# Side-chain swaps in a minibinder for a Gilvimarinus NTF2 family protein

The starting design was a 66-residue minibinder that laid two helices against a nuclear transport factor 2 family protein, or possibly one domain of it, from an unclassified Gilvimarinus. Every structure and binding effect described here was computed, and none was measured.

Target sequence: MVIVQDEKHLLIDTLKAHYQTFDKSSLADILSLYNDDICFIDPVERFDGKEDLRLYFANLAENLTSCQFDFQSVINDYCPQGESSAVLFWQMRFSHPKLNSGVATSLAGCSHLRYSDKIYYHRDYYDLGEMLYENIPLLGRLIRSIKKRLASK

Starting design: NEEREEDMAYASFIEFVLDFLRSLLASLEAKKDKSDEDEIRIPILKLLISFSEAELAEVREKIAAQ

In silico complex, binder last:
């Protein structure tokens, strides 16, 4: 019986270990930590249910050469007999072959989790502008092109 | 030359944006229970993809002529 509570206590540490490298090979281990009815939110979209989340993660991983998380601090409100929550502060380093000639980009963010035996709520907070900081002139050029095409409709 | 290198970097950046938009669109279209917000976002994503593809094609033609 104590072993079950110890495993729940270790959930956040296990999550940190699995998320150190985000790629196709780690997705099954990452997803094993989530409830089937997971509510996952990031600045781009909301996904309800583990299968929708799996497809989202698989699509993201398909395009990345690398993606790694460095967890800098954790606030963990562990409740052995109830609902627990955590906030994980991290630095993400990722690369894509077409972004900055494949040079890794760094992004700071945090994750708000609610969990019991598994995670049933996960919300990421990060700034997309920070993600693309070095490419702001190119993004501006693309946005101007899109606006011009919209205006011609 | 310097202009050609700038256009190549721009084309590469558009390719990255397209990979992201296509991945997001695929994820949204695959959702079992789409919200009203999802249904609005899907055609917007398709439009952004189409305009980005057109811009990429124009930039590639420009690069080939340099």
């Amino acid at each position: 019986m104590v072993i079950v509570q110890d495993e729940k206590h270790l959930l956040i540490d296990t999550l940190k270990a699995h998320y150190q490298t985000f790629d196709k090979s780690s997705l099954a281990d990452i997803l094993s930590l989530y409830n089937d009815d997971i509510c996952f939110i990031d600045p781009v979209e909301r996904f309800d249910g583990k299968e929708d989340l799996r497809l989202y993660f698989a699509n993201l991983a398909e395009n990345l050469t690398s993606c790694q998380f460095d967890f800098q601090s954790v606030i963990n409100d562990y409740c052995p007999q109830g609902e627990s929550s955590a906030v994980l502060f991290w630095q993400m380093r990722f690369s894509h072959p077409k972004l900055n000639s494949g040079v890794a980009t760094s992004l700071a963010g945090c994750s708000h989790l609610r969990y019991s035996d598994k995670i049933y709520y996960h919300r990421d907070y990060y700034d997309l502008g920070e993600m693309l900081y070095e490419n702001i002139p190119l993004l501006g050029r693309l946005i101007r092109s899109i606006k011009k095409r919209l205006a011609s409709k | 030359n310097e202009e050609r290198e700038e256009d190549m970097a721009y084309a590469s950046f558009i390719e990255f944006v397209l990979d992201f938009l296509r991945s997001l669109l695929a994820s949204l279209e695959a959702k079992k229970d789409k919200s009203d917000e999802d249904e609005i976002r899907i055609p917007i994503l398709k439009l952004l993809i189409s305009f980005s593809e057109a811009e990429l094609a124009e930039v590639r033609e420009k690069i080939a002529a340099q």

The binder's first helix ran from the target's Leu138 and Leu142, past His96, Lys98 and Leu99, to Val44 and Phe47. Its second helix lay along the target helix bearing Ile146 and Arg149. Each mutant was compared with the parent sequence, the best design up to that point.

## S12E, F16S and D19Q

In the binder's first helix, Ser12 hydrogen-bonded to the backbone of target Lys98, Phe16 rested on target His96, Lys98 and Leu99, and Asp19 hydrogen-bonded to target His96 and Asn63. Swapping all three brought a large predicted loss, with no reliable docking. Removing the aromatic ring may have been costly, but the swaps were not separated.

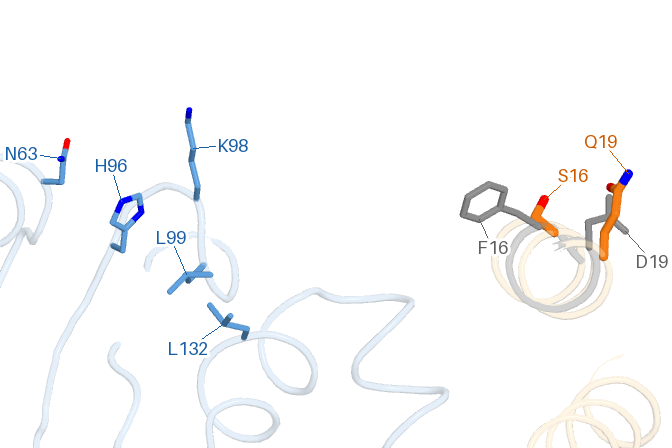
F16S and D19Q near target Asn63, His96, Lys98 and Leu99, with old side chains gray, new ones orange and target residues blue. Each close-up shows one of several predicted models, with close polar atoms joined by dashes; the text counts only contacts that most of the models share.

## S12K

Here only binder Ser12, with its bond to the target's Lys98 backbone, was replaced. The mutant was expected to be a much weaker binder. The new lysine only grazed target Lys98, whose salt bridge shifted from binder Glu15 to Asp19. A positive charge beside the target's lysine probably unsettled this patch.

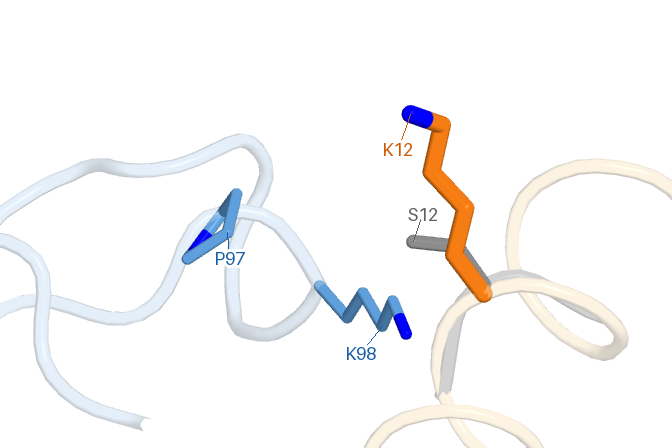
S12K beside target Pro97 and Lys98.

## F13Q, L28Q and E58K

Binder Phe13 nestled among the target's Leu99, Asn135, Leu138 and Leu139. Farther along, binder Leu28 leaned on target Glu45, and binder Glu58 paired with target Arg149. The predicted loss was large, and the mutant could not be placed with confidence. Making greasy side chains polar and reversing a paired charge could each have contributed.

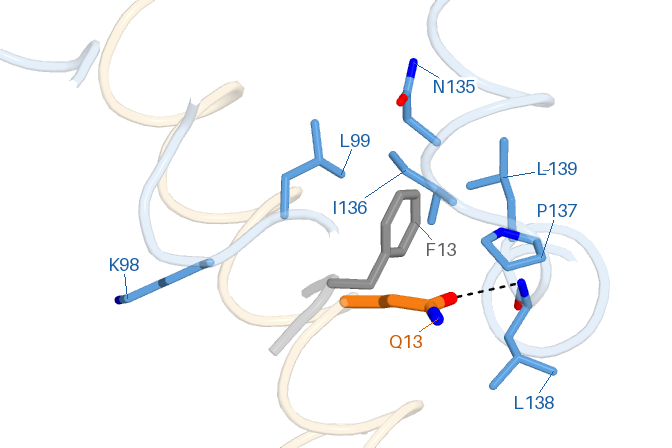
F13Q among target Leu99, Asn135, Leu138 and Leu139.

## E6Q, F16M and L48K

Binder Glu6 only brushed target Arg141, whereas Phe16 covered the target's His96, Lys98 and Leu99, and Leu48, in the second helix, met target Ile146. This mutant was expected to bind far more weakly, and its position was uncertain. Plausible causes included losing the flat ring and setting a lysine against a hydrophobic residue.

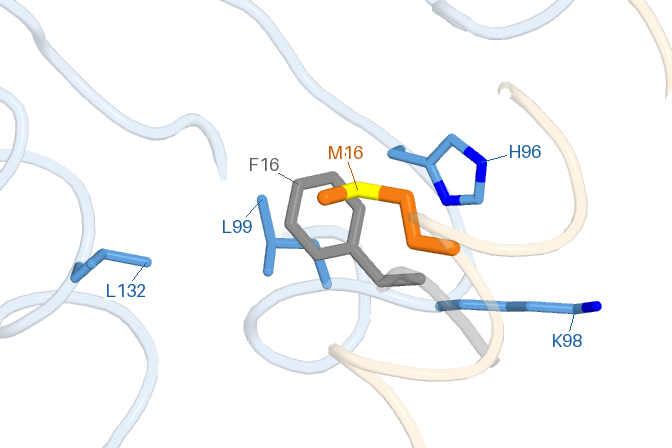
F16M near target His96, Lys98, Leu99 and Leu132.

## F13V

This swap put a smaller hydrophobic residue in place of binder Phe13, in the target's leucine-rich patch. A large predicted loss followed, with no dependable binding arrangement. Valine was probably too short to span target Leu99, Leu138 and Leu139, suggesting that the site needed bulk as well as nonpolar character.

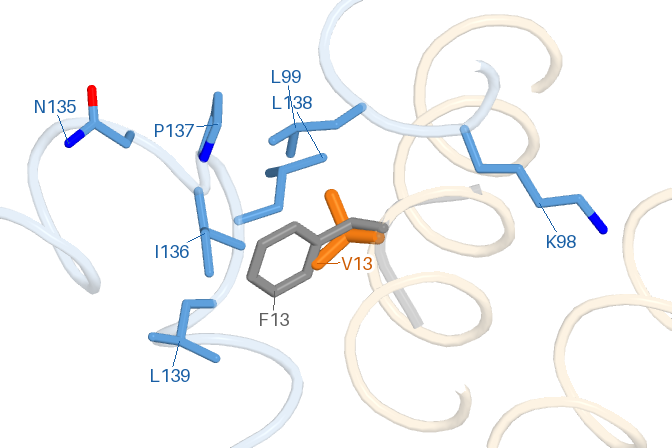
F13V among target Leu99, Asn135, Leu138 and Leu139.

## F51A

Phe51, in the binder's second helix, lay across the target's Ile146, Arg149, Leu150 and Lys153. The alanine mutant was expected to be a stronger binder and became the parent sequence. Ala51 kept only the contact with target Ile146, while binder Ala54 now settled against target Arg149. The ring may have crowded the helices despite its broad contact.

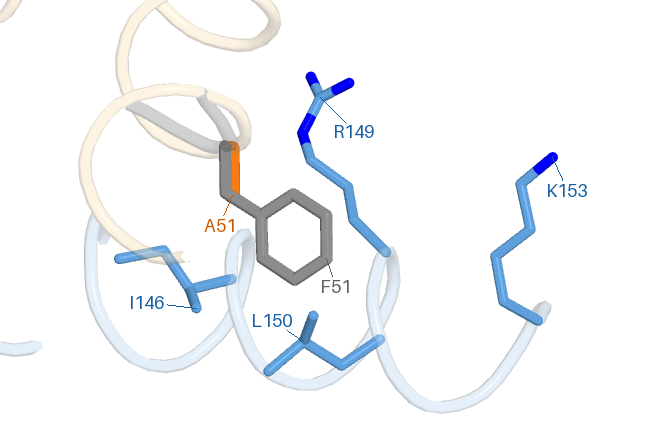
F51A facing target Ile146, Arg149, Leu150 and Lys153.

## S52Y

The neighboring binder residue, Ser52, lightly touched target Leu142 and Ile146. Tyrosine here produced a large predicted loss. It pressed against both residues, but binder Val17 lost contact with target Leu142, and binder Tyr10 lost its hydrogen bonds to the backbone of target Arg141 and Leu142. The ring seemingly gained its place by displacing the first helix.

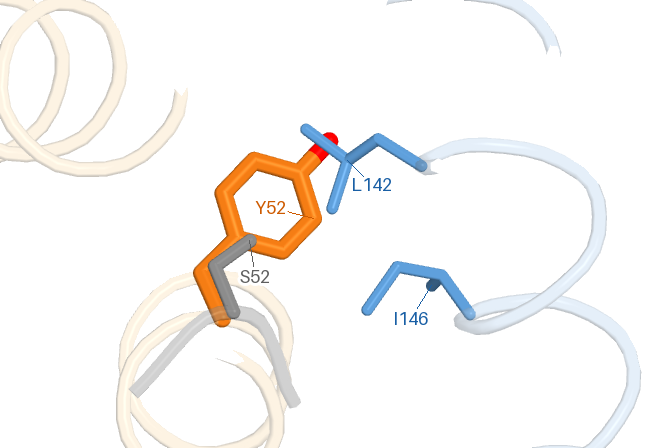
S52Y facing target Leu142 and Ile146.

## S12D, D38S and E58D

Binder Ser12 bonded to the target's Lys98 backbone, Asp38 sat near the like-charged target Glu45, and Glu58 paired with target Arg149. Predicted binding was essentially unchanged, so the parent stayed. Asp12 formed a salt bridge with target Lys98, Ser38 hydrogen-bonded to target Glu45, and Asp58 retained the pairing with target Arg149. These exposed polar contacts may have been worth little in competition with water.

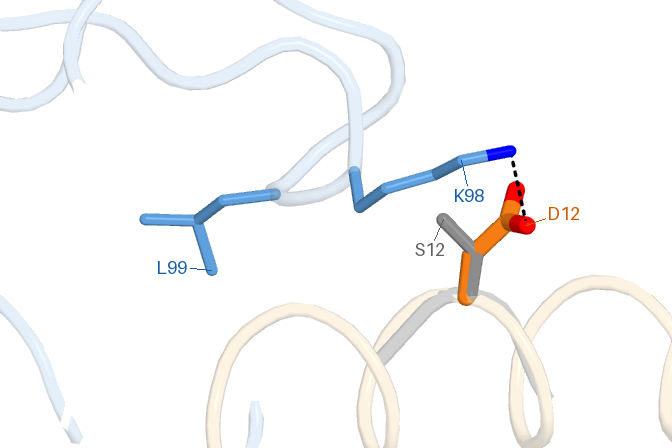
S12D beside target Lys98 and Leu99.

## I14R, A30L and K32L

Binder Ile14 rested on target Leu142, Ala30 skimmed target Asp52 and Leu55, and the backbone of loop residue Lys32 hydrogen-bonded to target Asp52. The mutant was expected to be a far weaker binder, and no convincing complex emerged. Arginine would be poorly suited to the nonpolar surface at target Leu142, although either new leucine could also have mattered.

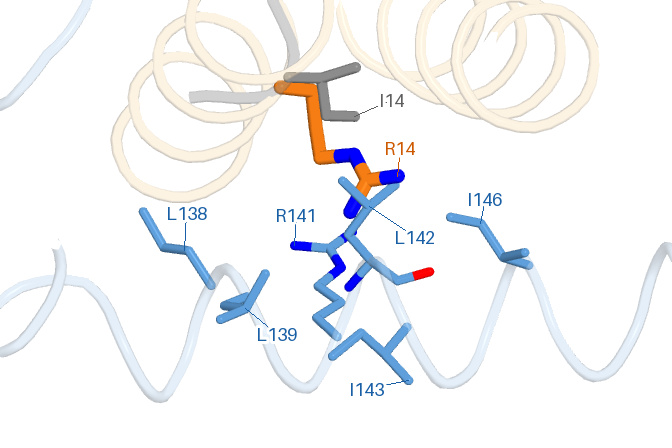
I14R, overlaid on the parent's pose, near target Leu138, Leu139, Arg141 and Leu142.

## A9R

Ala9, early in the binder's first helix, made only glancing contact with target Leu138. The swap gave neither a predicted gain nor a loss and was not kept. Arginine was just as marginal a contact, probably because this position left it room to extend into solvent.

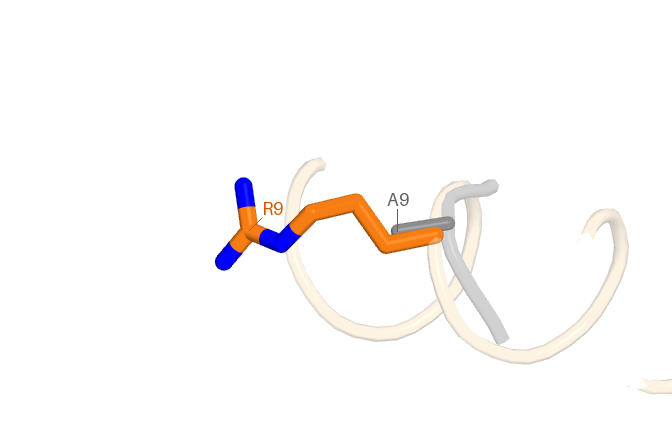
A9R, with no target residue near enough to be drawn.

## I14Y, D19E and A51L

Binder Ile14 and Ala51 touched target Leu142 and Ile146, respectively, and binder Asp19 bonded to target His96 and Asn63. Enlarging all three led to a large predicted loss and left the docking unresolved. Crowding was a possible cause, though position 51 had held a bulky phenylalanine in the starting complex.

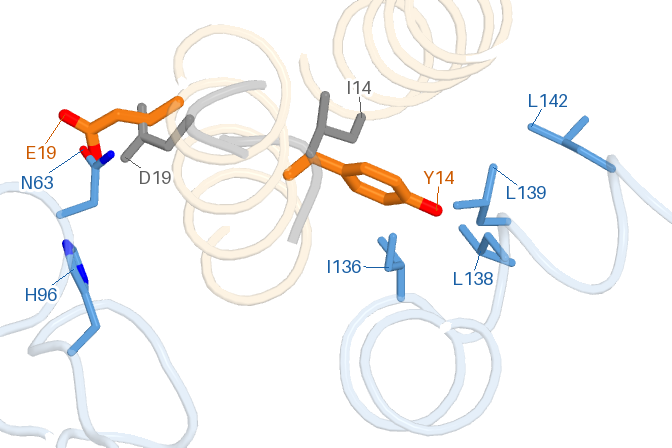
D19E and I14Y near target Asn63, His96, Leu138, Leu139 and Leu142.

## S23T, S27T and A30G

In this parent, binder Ser23 just reached target Asn59, Leu60 and Asn63. Binder Ser27 lay on target Phe47 and Tyr56 and bonded to Asn59, while binder Ala30 skimmed target Asp52 and Leu55. The mutant was expected to bind about as well and was set aside. Thr23 leaned on target Asn59 and bonded to Asn63, and Thr27 and Gly30 kept the old contacts. Threonine's retained hydroxyl probably helped make it an easy substitute.

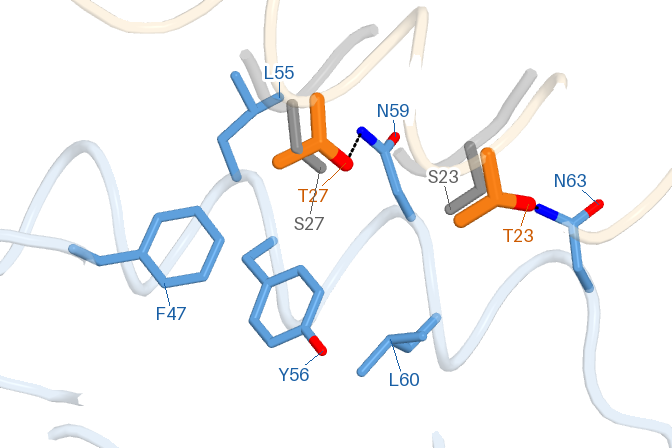
S27T and S23T near target Phe47, Tyr56, Asn59 and Asn63.

## A30G, R41E and E55W

Binder Ala30 lay at the fringe of target Asp52 and Leu55, and binder Arg41 paired with target Glu45. Binder Glu55 touched target Leu142, bonded to Ser145 and formed a salt bridge with Arg149. Together the swaps caused a large predicted loss. Gly30 remained peripheral, but Glu41 now faced a like charge, and Trp55 reached target Arg141 while giving up the bridge to Arg149. The broken charge pairs were the likely cause, though neither was tested alone.

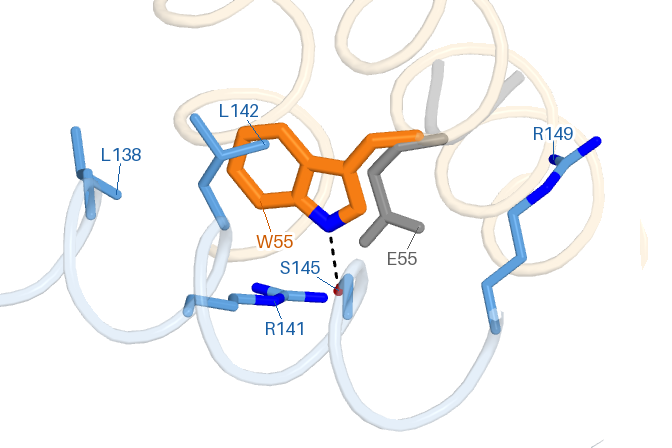
E55W near target Arg141, Leu142, Ser145 and Arg149.

## D7Y

Near the binder's N-terminus, Asp7 formed a salt bridge with target Arg141. The tyrosine mutant was expected to be a weaker binder. Its ring scarcely met the arginine, and binder Tyr10 lost its bond to that residue's backbone. The acid had probably helped hold this end of the helix in place.

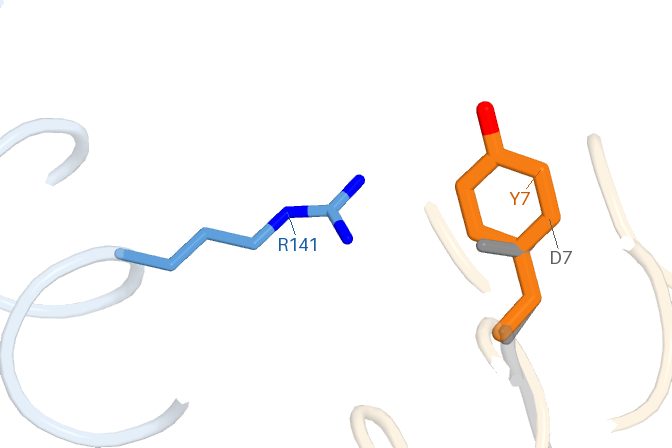
D7Y beside target Arg141.

## Y10V, D19I and A51R

Binder Tyr10 lay against target Leu138, Arg141 and Leu142 and hydrogen-bonded to the backbone there. Binder Asp19 bonded to target His96 and Asn63, and Ala51 touched target Ile146. The result was a large predicted loss, without a trustworthy placement. Valine and isoleucine lack polar side-chain groups, and Arg51 would have approached the target's positive Arg149, so any of the swaps might have been responsible.

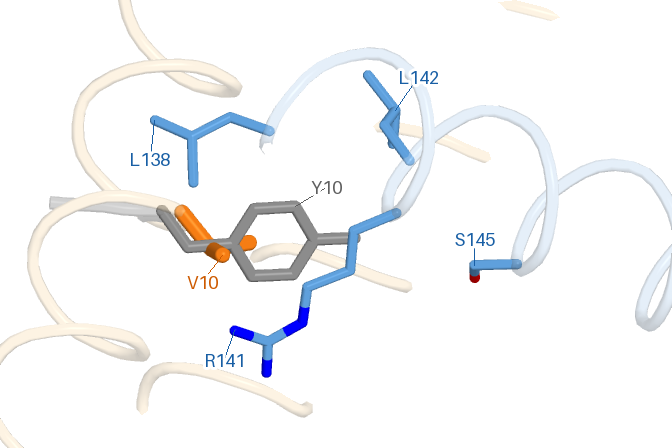
Y10V, overlaid on the parent's pose, near target Leu138, Arg141, Leu142 and Ser145.

## A54E

Ala54, in the binder's second helix, sat against target Arg149. Glutamate left predicted binding about level, and the parent was retained. Glu54 kept that contact and added salt bridges to target Arg149 and Lys153. Because binder Glu55 and Glu58 already paired with the arginine, another acid may have offered little.

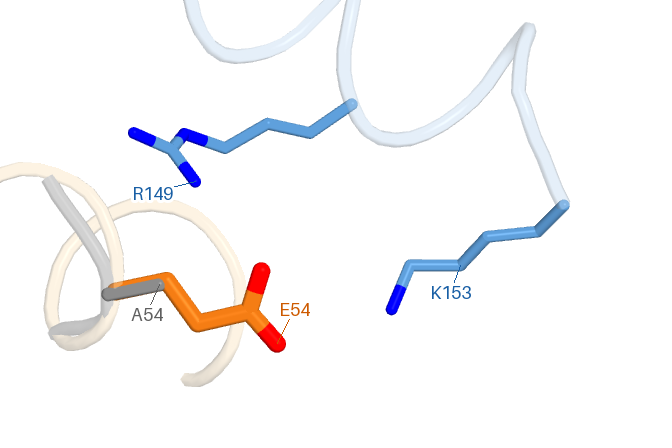
A54E facing target Arg149 and Lys153.

## F20M, A26N and A54E

In the first helix, binder Phe20 rested on target Val44 and Ala26 grazed target Asn59, while in the second, Ala54 met target Arg149. This combination gave a predicted gain and became the parent sequence. Met20 lay against target Asn63 instead of Val44, and binder Asp19 lost its backbone bond to Asn63. Asn26 stayed peripheral, and Glu54 again bridged to target Arg149 and Lys153. Since A54E alone had been neutral, the gain probably required one or both of the other swaps, though the contacts did not show which.

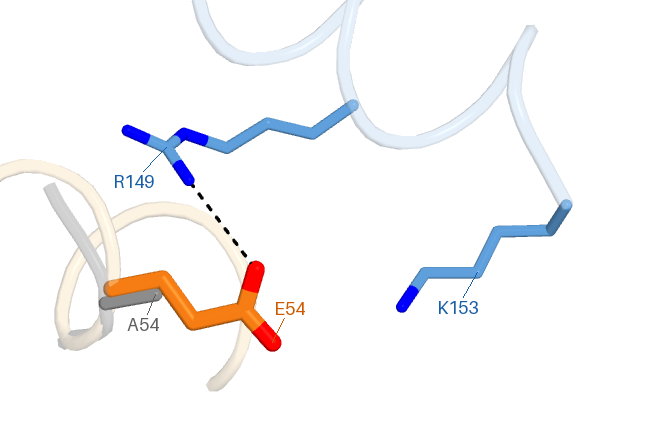
A54E with target Arg149 and Lys153.

## A30G

Binder Ala30, which only skimmed target Asp52 and Leu55, was now swapped on its own. No appreciable change in binding was predicted, and the swap was not adopted. Glycine made the same faint contacts, although the distant binder Phe16 lost touch with target Leu132. The alanine's methyl group apparently contributed little.

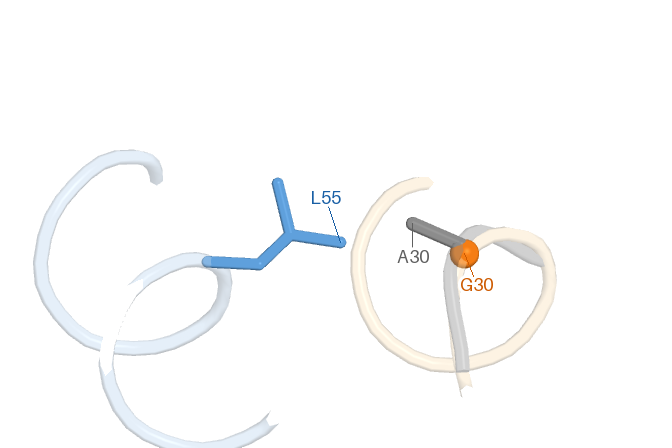
A30G near target Leu55.

## What the target wanted from a binder

The best design carried F20M, A26N, F51A and A54E. It had a confidently modelled interface and was expected to be a stronger binder than the starting design.

Final design: NEEREEDMAYASFIEFVLDMLRSLLNSLEAKKDKSDEDEIRIPILKLLISASEEELAEVREKIAAQ

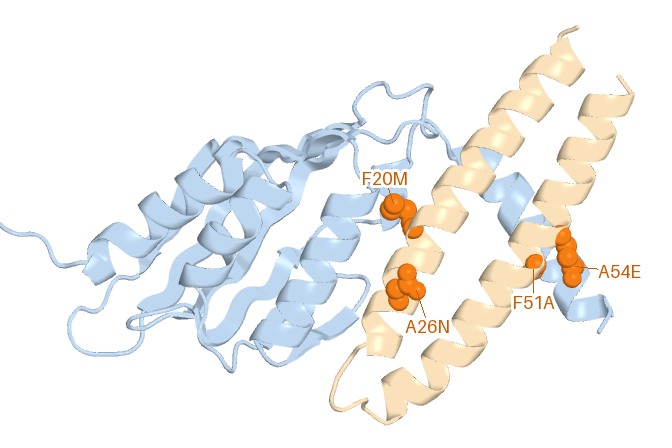
The final complex, with the target pale blue, the binder pale orange and side chains that differ from the start shown as orange spheres.

The predictions favored a large hydrophobic side chain at binder position 13, where phenylalanine spanned the target's Leu99, Leu138 and Leu139. They were also consistent with keeping binder Tyr10 and Ile14 on target Leu142, and Phe16 and Asp19 on target His96, although these were only changed in groups. Against target Ile146 they favored small residues, with alanine over phenylalanine at binder position 51 and serine over tyrosine at 52.

Around this core, the predictions favored complementary charges: binder Asp7 at target Arg141 and, less certainly, Arg41 at target Glu45 and Glu55 at target Arg149. Binder Met20, Asn26 and Glu54 were favored as a set, while positions 9 and 30 tolerated the single swaps tried. The changes to avoid were shrinking binder Phe13, placing a positive charge beside target Lys98, and adding bulk that displaced existing contacts at target Leu142.